# Tuning a minibinder against thiosulfate sulfurtransferase GlpE

The target was thiosulfate sulfurtransferase GlpE from Usitatibacter.

Target sequence: MANAPVVREIPATELKAMFDRGETFELIDVRTRAERSIAEIHGSRLLDQGSYDALTQLDHDTPLVFTCHHGERSRQAAQHFAQLGFENVSNVSDGIDGWSLSVDPGVRRY

Starting binder: SELARRFFLVNSEVRNGAIDIALELGDDRIRERAEEIFNEAYRLVAAAPAAGRTSAYQRRVLLSALDEFERALRSRGYNGYSPRIEELRRLV

The predicted pose of the binder on its target:
Amino acid sequence: MANAPVVREIPATELKAMFDRGETFELIDVRTRAERSIAEIHGSRLLDQGSYDALTQLDHDTPLVFTCHHGERSRQAAQHFAQLGFENVSNVSDGIDGWSLSVDPGVRRY
Amino acid sequence: SELARRFFLVNSEVRNGAIDIALELGDDRIRERAEEIFNEAYRLVAAAPAAGRTSAYQRRVLLSALDEFERALRSRGYNGYSPRIEELRRLV
């Protein structure tokens, strides 16, 4: 009997903790290029057609963490990749806005 | 599947395009961006009938993205696109 795909909802403070522990994961920014030019989380990679194709070729036990502005767009992307068979998928539930508020006030809000 | 990939990418393009239009400063680029979004959406819809079923969820997400796209265009004073957007809604 197959289990439903699971996306972990994590706050930006947990993403910070993952960085601090030196965990290995792909951090994926699903925002627009215009939004990314305003502000970004260091170490994030923009999702586009090319990076989508590259990500789908990774081993399905590769940890993936998705982020956007407030967590909604990235939740949809995370669910999509979990449905593709990725076993370790997280969504940053408060997005880069939460990152700015709770982790790095140097990251500009918009 | 290839159909799921195309739906995800086109839906992302429509939704992100709406955000670009809402944030974009350049008026000439709004029309160009809108035409890119329409072209991608029409191509997806044209391909879908032969490939069979998209999930009700995928269709609902695309319809929501088209609503955001229409709102973004209107917020920038572009009110003439509503008939084309309504045509897309009928085809989704």
């Amino acid at each position: 009997m197959a289990n439903a795909p699971v996306v972990r909802e994590i706050p930006a403070t947990e993403l910070k903790a993952m960085f601090d522990r030196g965990e290995t994961f792909e951090l994926i920014d699903v925002r627009t290029r215009a939004e990314r030019s305003i502000a970004e989380i260091h170490g994030s990679r923009l999702l586009d057609q090319g990076s989508y194709d590259a990500l789908t070729q990774l081993d399905h036990d590769t940890p993936l963490v998705f982020t956007c502005h407030h967590g909604e767009r990235s939740r949809q992307a995370a669910q999509h990749f979990a449905q593709l068979g990725f076993e370790n998928v997280s969504n940053v539930s408060d997005g880069i806005d939460g990152w700015s508020l709770s982790v790095d006030p140097g990251v500009r809000r918009y | 599947s290839e159909l799921a990939r195309r739906f995800f990418l086109v839906n992302s393009e429509v939704r992100n395009g709406a955000i670009d239009i809402a944030l974009e400063l350049g008026d000439d680029r709004i029309r160009e961006r809108a035409e890119e979004i329409f072209n991608e959406a029409y191509r997806l819809v044209a391909a879908a009938p032969a490939a069979g079923r998209t999930s009700a969820y995928q269709r609902r997400v695309l319809l929501s993205a088209l609503d955001e796209f229409e709102r973004a265009l209107r917020s920038r004073g572009y009110n003439g696109y509503s008939p084309r957007i309504e045509e897309l809604r009928r085809l989704v």

All structures and outcomes here came from computer predictions, not from an assay.

## 1. A4->Y/L9->H/I19->E

On binder helix 1, A4 grazed target H80, L9 lay against target Q49 and Y52, and I19 against target T32, E35 and R73. Evaluated together, the mutations hurt predicted binding badly. The variant could not be placed reliably. Two hydrophobic contacts had turned polar, and the new glutamate may have repelled target E35.

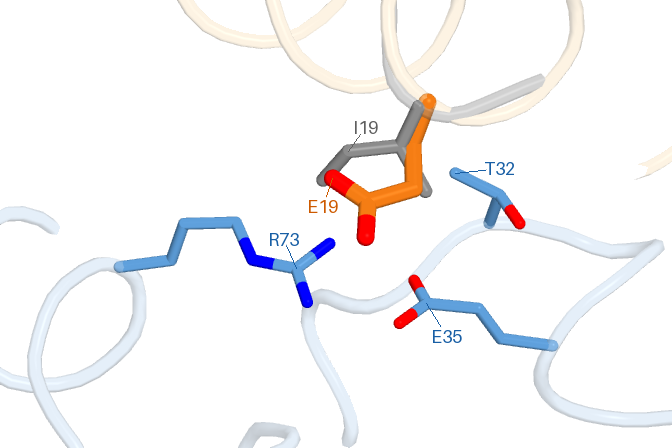
I19->E laid onto the earlier pose by target T32, E35 and R73, with the old side chain gray, the new one orange and target residues blue. Only one of the repeated predictions is pictured each time, with dashes for its possible hydrogen bonds; the discussion ignores those that don't recur across predictions.

## 2. R5->S/D20->N/Y57->H

Binder R5 leaned on target Q49 and Y52 and formed a salt bridge with D53. Binder D20 and Y57 hydrogen-bonded to target T32 and Q79, respectively. With these replaced, affinity was expected to fall steeply. No trustworthy complex emerged, perhaps because serine lacked arginine's reach and charge.

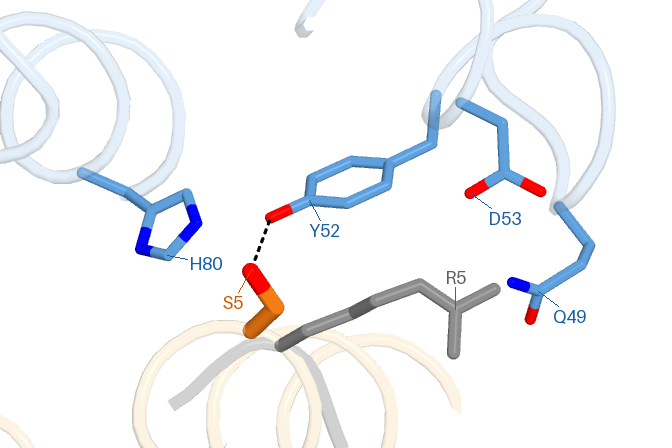
R5->S with target Q49, Y52, D53 and H80.

## 3. A4->V/R15->Q/N16->F/I19->T

Besides A4 and I19, this changed binder R15, which engaged target E72, R73 and Q76, and N16, which touched target T32 and hydrogen-bonded to R73 and the V30 backbone. The variant was a far weaker predicted binder. Its pose was uncertain. Glutamine could not keep the salt bridge to E72, nor phenylalanine the hydrogen bonds, so several losses may have added up.

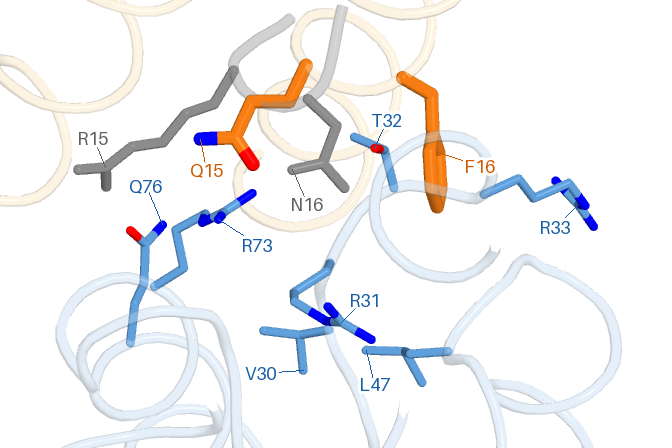
N16->F and R15->Q near target V30, T32, R73 and Q76.

## 4. L9->Y/L23->R/V61->Q

Binder L9 rested on target Q49 and Y52, while L23 only brushed target E35, and V61 target Q76. When the variant was modeled, the complex was strongly destabilized. No dependable arrangement appeared. Like histidine earlier, tyrosine may have fitted leucine's spot poorly, though neither was tested alone.

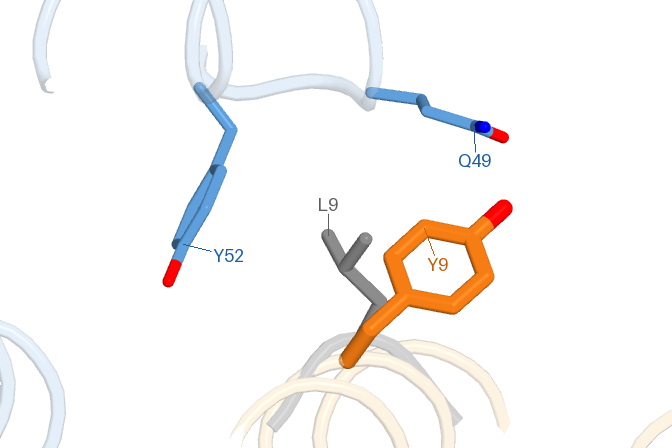
L9->Y laid onto the earlier pose beside target Q49 and Y52.

## 5. F8->V/D20->L/V61->I

Binder F8 nestled among target L47, Y52, A77 and H80, D20 bonded to target T32, and V61 skimmed target Q76. Given these mutations, the model expected greatly diminished binding. It settled on no clear pose. Valine was probably too small for that largely hydrophobic patch, and leucine could not replace aspartate's hydrogen bond.

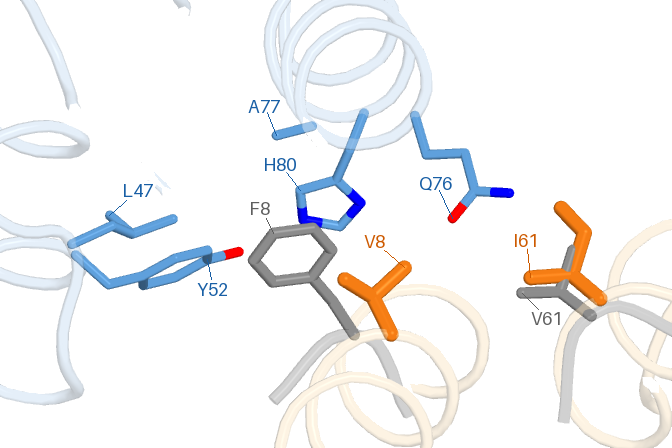
F8->V and V61->I laid onto the earlier pose by target L47, Y52, Q76, A77 and H80.

## 6. A4->E/R5->P/I19->A/D20->E

Binder A4 and R5 faced the target's H80 and Y52/D53 area, while I19 and D20 shared target T32. Following the mutations, predicted binding was sharply reduced. The docking was unreliable. Proline removed a salt bridge partner and could have distorted helix 1, while alanine offered little packing surface.

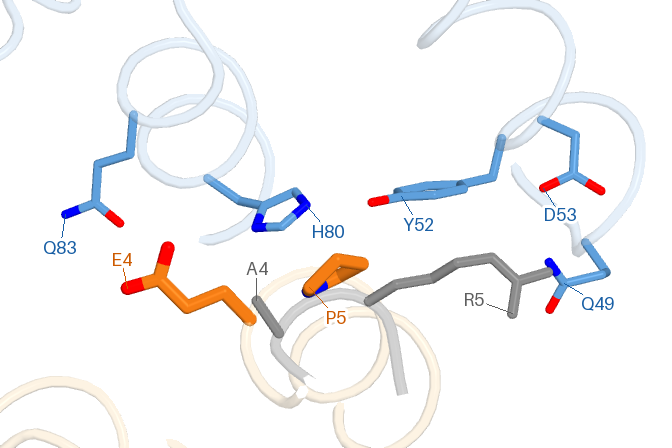
R5->P and A4->E near target Y52, D53 and H80.

## 7. N11->L/Y42->W/Y57->F/P83->E

Binder N11 lightly touched target Q76, and Y57 hydrogen-bonded to target Q79. Y42 on helix 2 and P83 on helix 4 had no consistent contact. This combination helped predicted binding greatly and became the best design so far.

Of the new residues, only W42 held a contact, lying against target Q76 and H80. Binder E35 gained a salt bridge to target R73, while N16 lost its hydrogen bond to R73 and I19 its packing against target E35. Better engagement of helix 2 may explain the gain, but no single mutation could be credited. All four were carried forward.

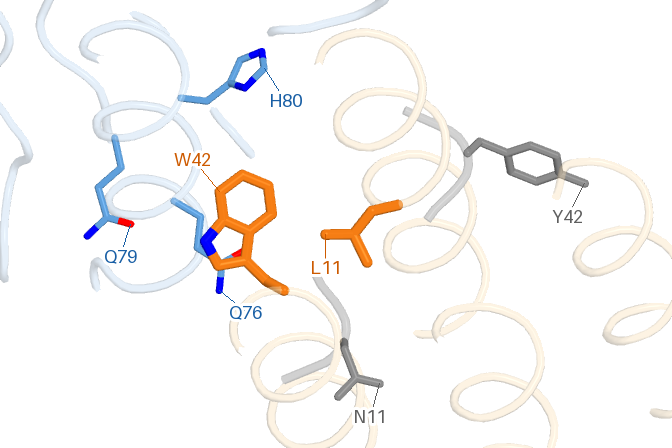
Y42->W and N11->L near target Q76, Q79 and H80, with the old binder laid onto the new pose.

## 8. N16->M/R31->H/E35->Q

Binder N16 sat against target T32, R31 grazed target H69, and binder E35 paired with target R73. Carrying these mutations, the binder was expected to lose affinity. M16 and H31 kept similar contacts, but Q35 only brushed R73. Neutralizing the salt bridge was the likeliest cost.

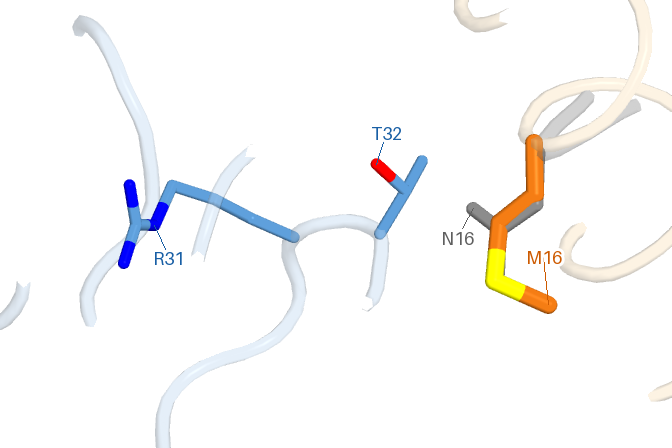
N16->M beside target R31 and T32.

## 9. R5->W/F8->L/D20->L

Binder R5 held target Y52 and D53, F8 covered the target's L47/Y52/A77/H80 patch, and D20 bonded to target T32. The variant was predicted to bind much more weakly than the best design so far.

The pose shifted. W5 took over target L47, A77 and H80, L8 had no lasting contact, and L20 lay on target A34. Refilling the patch from another position apparently did not make up for the lost polar contacts.

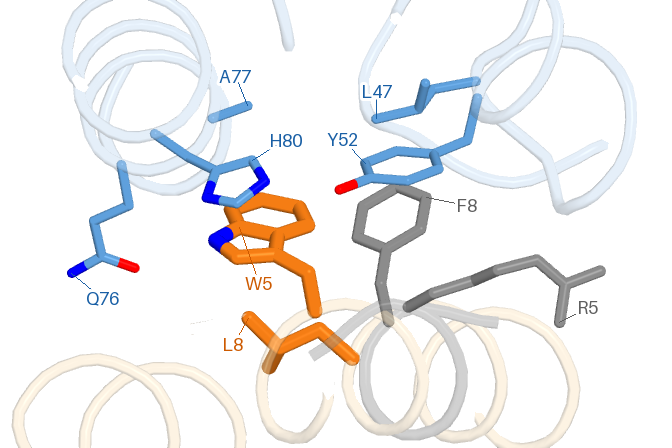
R5->W and F8->L near target L47, Y52, A77 and H80, with the old binder laid onto the new pose.

## 10. A4->L/R5->N/R15->D/I19->S

Binder A4 skimmed target H80, R5 paired with target D53, R15 contacted target R73 and Q76, and I19 target T32 and R73. In the modeled complex, the mutations were heavily destabilizing. No convincing pose remained, possibly because three substantial contact residues had become short and polar.

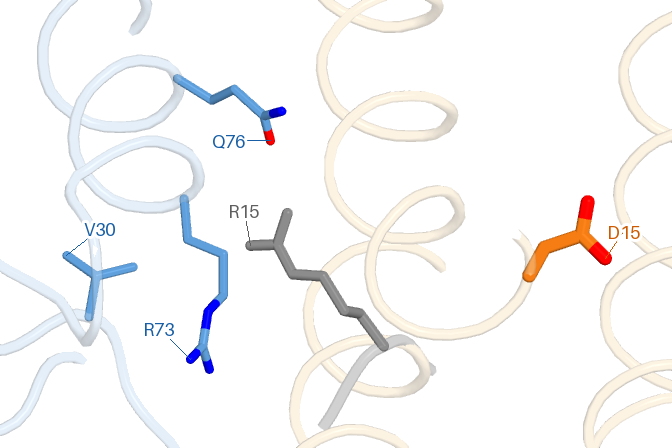
R15->D laid onto the earlier pose by target V30, R73 and Q76.

## 11. F8->M/N16->Q/L23->V

Binder F8 filled its patch beside target Y52, N16 touched target T32, and L23 lay at the edge of target T32, A34 and E35. The model expected far poorer binding from this variant. Its placement was unresolved. Methionine kept position 8 hydrophobic, so the flat aromatic ring may have mattered, although the other mutations could have contributed.

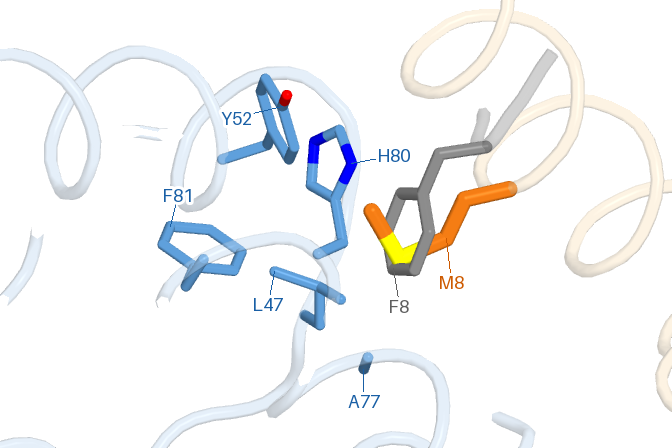
F8->M among target L47, Y52, A77, H80 and F81.

## 12. R5->M/R15->N/N16->T

Binder R5 contacted target Y52 and D53, R15 target R73 and Q76, and N16 target T32. After these substitutions, computed binding dropped a long way. The model offered no firm pose. Methionine had no charge for D53, and asparagine was probably too short to stand in for R15.

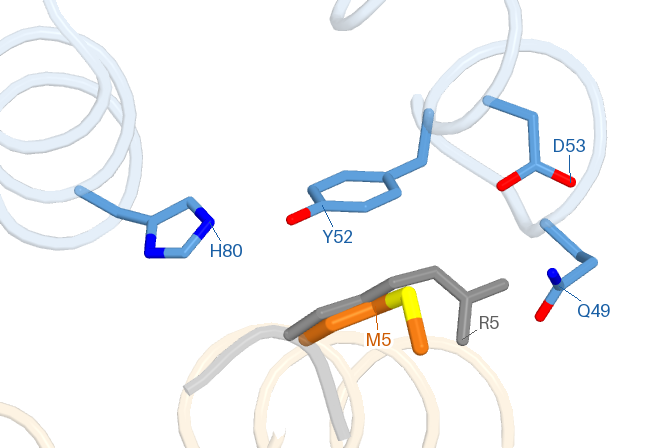
R5->M with target Q49, Y52, D53 and H80.

## 13. R5->F/F8->E/E35->D

Binder R5 and E35 formed salt bridges with target D53 and R73, respectively, and F8 lay against target L47, Y52, A77 and H80. On evaluation, the mutations severely hurt predicted binding. No credible complex formed. Putting a charge on the hydrophobic patch while giving up the D53 bridge was a plausible cause.

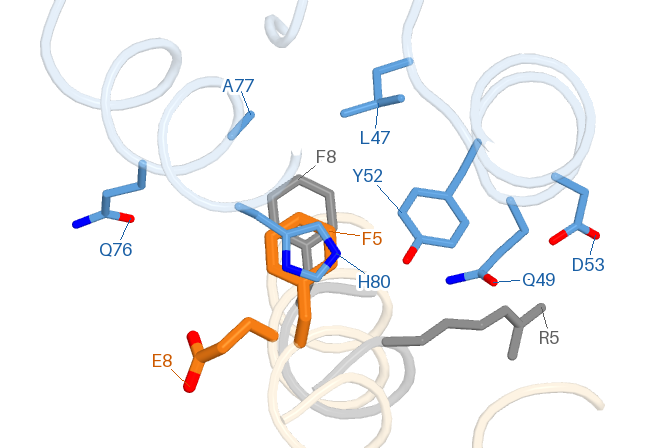
R5->F and F8->E near target L47, Y52, D53, A77 and H80.

## 14. N16->T/I19->L/L23->Y

Binder N16 and I19 both rested on target T32, with I19 also reaching target R73. L23 lightly touched target T32, A34 and E35. With this set, affinity was expected to fall.

Y23 hydrogen-bonded to target E35 and packed against it and Y110. T16 and L19 stayed on T32, but L19 lost R73, and the unchanged binder D20 let go of T32 altogether. The new peripheral contacts seemed to be worth less than those surrendered.

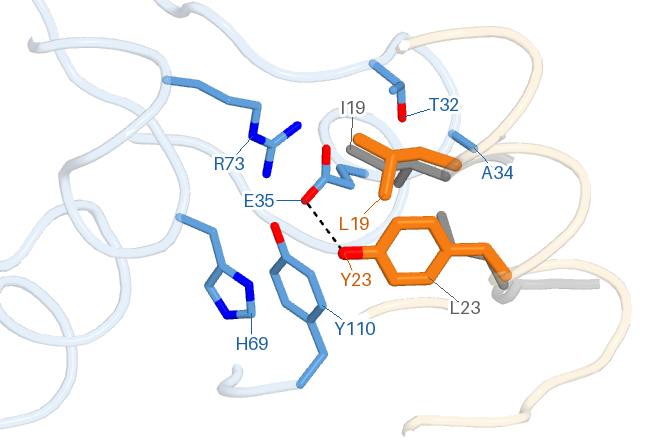
L23->Y and I19->L near target T32, E35, R73 and Y110.

## 15. A4->Y/R15->Q/I19->V/L23->M

Binder A4 and L23 made only glancing contacts. R15 and I19 both lay against target R73, with R15 also hydrogen-bonding to target Q76 and I19 touching target T32. The variant was a much weaker binder in the prediction.

Y4 grazed target H80 and Q83, V19 kept isoleucine's partners, M23 reached target E35 and Y110, and binder N16 regained its bond to R73. Q15 stayed on R73 but lost the Q76 bond. That may have mattered, though the contacts did not fully explain so large a drop.

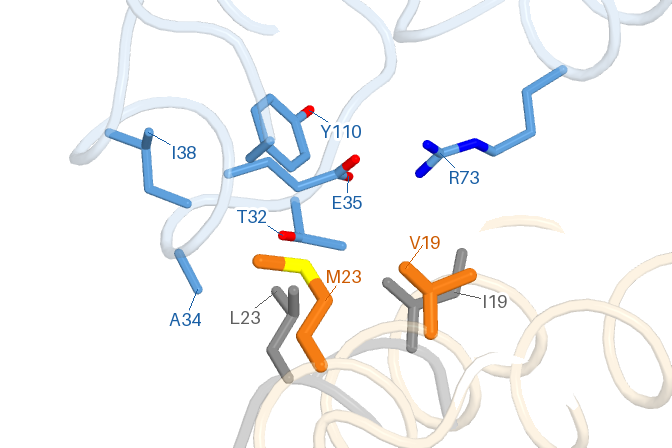
L23->M and I19->V near target T32, E35, R73 and Y110.

## 16. S1->V/R5->L/D20->H/W42->T

Binder S1 had no regular partner, but R5 engaged target Y52 and D53, D20 target T32, and W42 target Q76 and H80. Modeling these mutations left the complex far less stable. The pose was doubtful, probably because three separate contact points were disturbed at once.

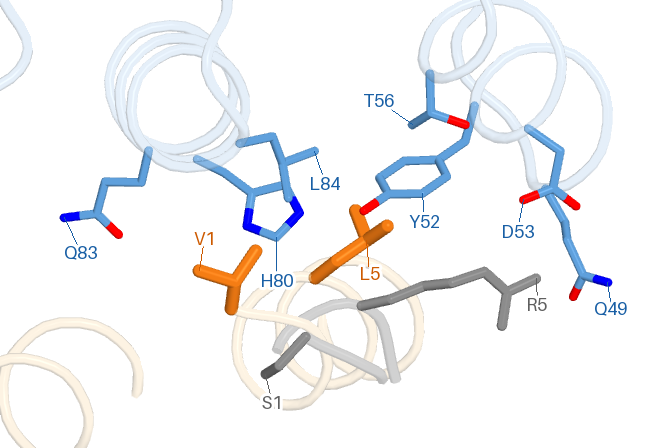
R5->L and S1->V laid onto the earlier pose near target Y52, D53 and H80.

## 17. R15->Y/D20->F/R31->K

Binder R15 and D20 hydrogen-bonded to target Q76 and T32, respectively, and R31 brushed target H69. Given these changes, the model expected markedly diminished binding.

Y15 retained only the packing against target R73, F20 moved to target A34, and K31 grazed target H70. Binder E35 also lost its salt bridge to R73. Aromatic bulk appeared to be a poor exchange for these polar interactions.

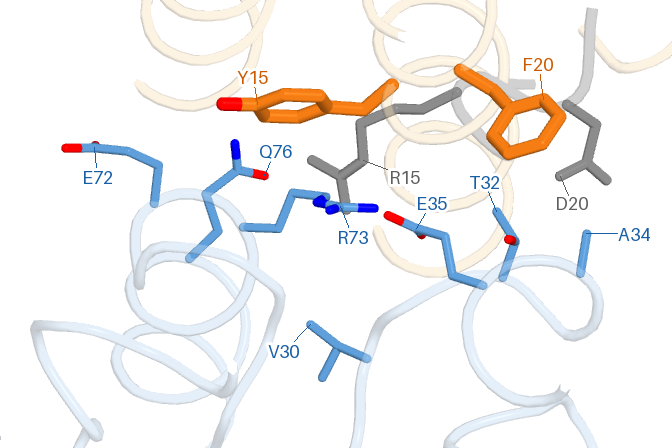
R15->Y and D20->F near target T32, A34, R73 and Q76.

## 18. R5->Y/D20->Y/N39->T/W42->Y

Binder R5 paired with target D53 and D20 with target T32. On helix 2, N39 hydrogen-bonded to target Q76, and W42 lay on Q76 and H80. Following these mutations, predicted binding was greatly reduced. The binder found no reliable position. Losing both charged side chains on helix 1 was a likely reason, in line with earlier variants.

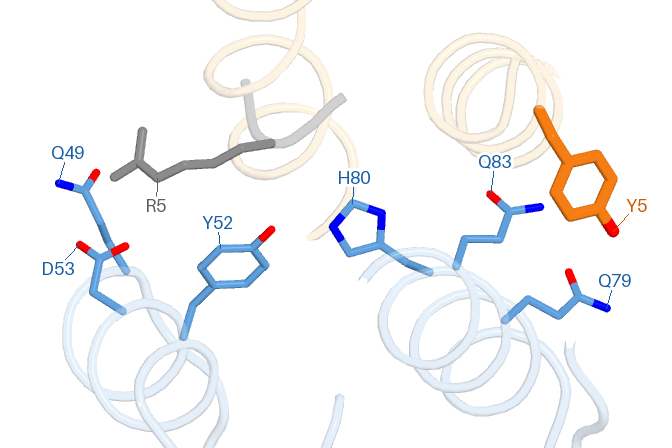
R5->Y laid onto the earlier pose near target Y52, D53 and H80.

## 19. I30->L/W42->Y/Y81->F

Binder W42 lay against target Q76 and H80, whereas I30 on helix 2 and Y81 in a loop had no persistent target contact. Evaluated as a set, the mutations helped predicted binding and were kept.

Y42 packed against target Q76 and hydrogen-bonded to its backbone. Binder N39 gained packing against target E72 and a backbone hydrogen bond with Q76, although binder E35 came close to the like-charged target E35. L30 and F81 made no steady contact, so any contribution was probably indirect.

The starting design also had Y42, without these contacts. That suggested the rest of the binder determined how well this ring reached the target, and that tryptophan was not essential.

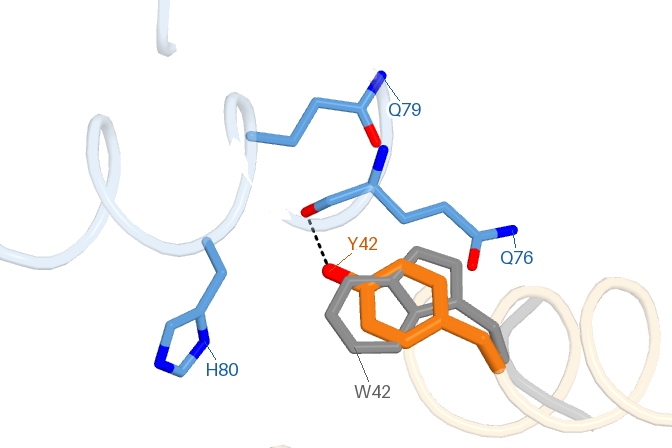
W42->Y beside target Q76, Q79 and H80.

## The best design and what the predictions favored

Variant 19 was the best overall, with a confidently modeled interface and far better predicted binding than the start. Its net mutations were N11->L/I30->L/Y57->F/Y81->F/P83->E.

Final binder: SELARRFFLVLSEVRNGAIDIALELGDDRLRERAEEIFNEAYRLVAAAPAAGRTSAFQRRVLLSALDEFERALRSRGYNGFSERIEELRRLV

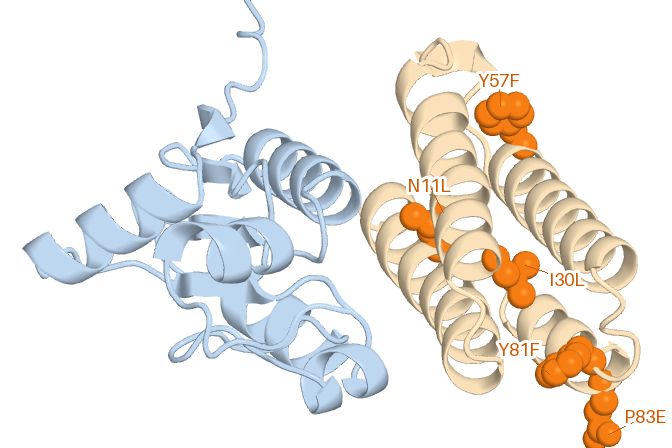
The whole final complex, with the target pale blue, the binder pale orange and side chains that differ from the start as orange spheres.

Both gains left the main helix 1 contact residues in place and added contacts from helix 2. Because mutations always came in groups, the preferences for individual positions are inferences.

On binder helix 1, the predictions favored a long cationic R5 for target Y52 and D53, an aromatic F8 for the L47/Y52/A77/H80 patch, and an aliphatic L9 against Q49 and Y52. Further along, they favored R15 for target R73 and Q76, a small polar N16 and a branched hydrophobic I19 around T32, and D20 to accept a hydrogen bond from T32. Binder L23 ended up against target A34 and E35.

On binder helix 2, they favored an acidic E35 opposite target R73, with N39 and an aromatic residue at 42, best seen as tyrosine, around target Q76. Binder R43 supplied a salt bridge to target E72 in the final model.

The predictions argued against removing the charges at binder positions 5, 15, 20 and 35, replacing the ring at 8, or making 9 and 19 polar. Variants that reached target Y110 from position 23, or traded polar partners for hydrophobic bulk, gained new contacts but were still predicted to bind more weakly.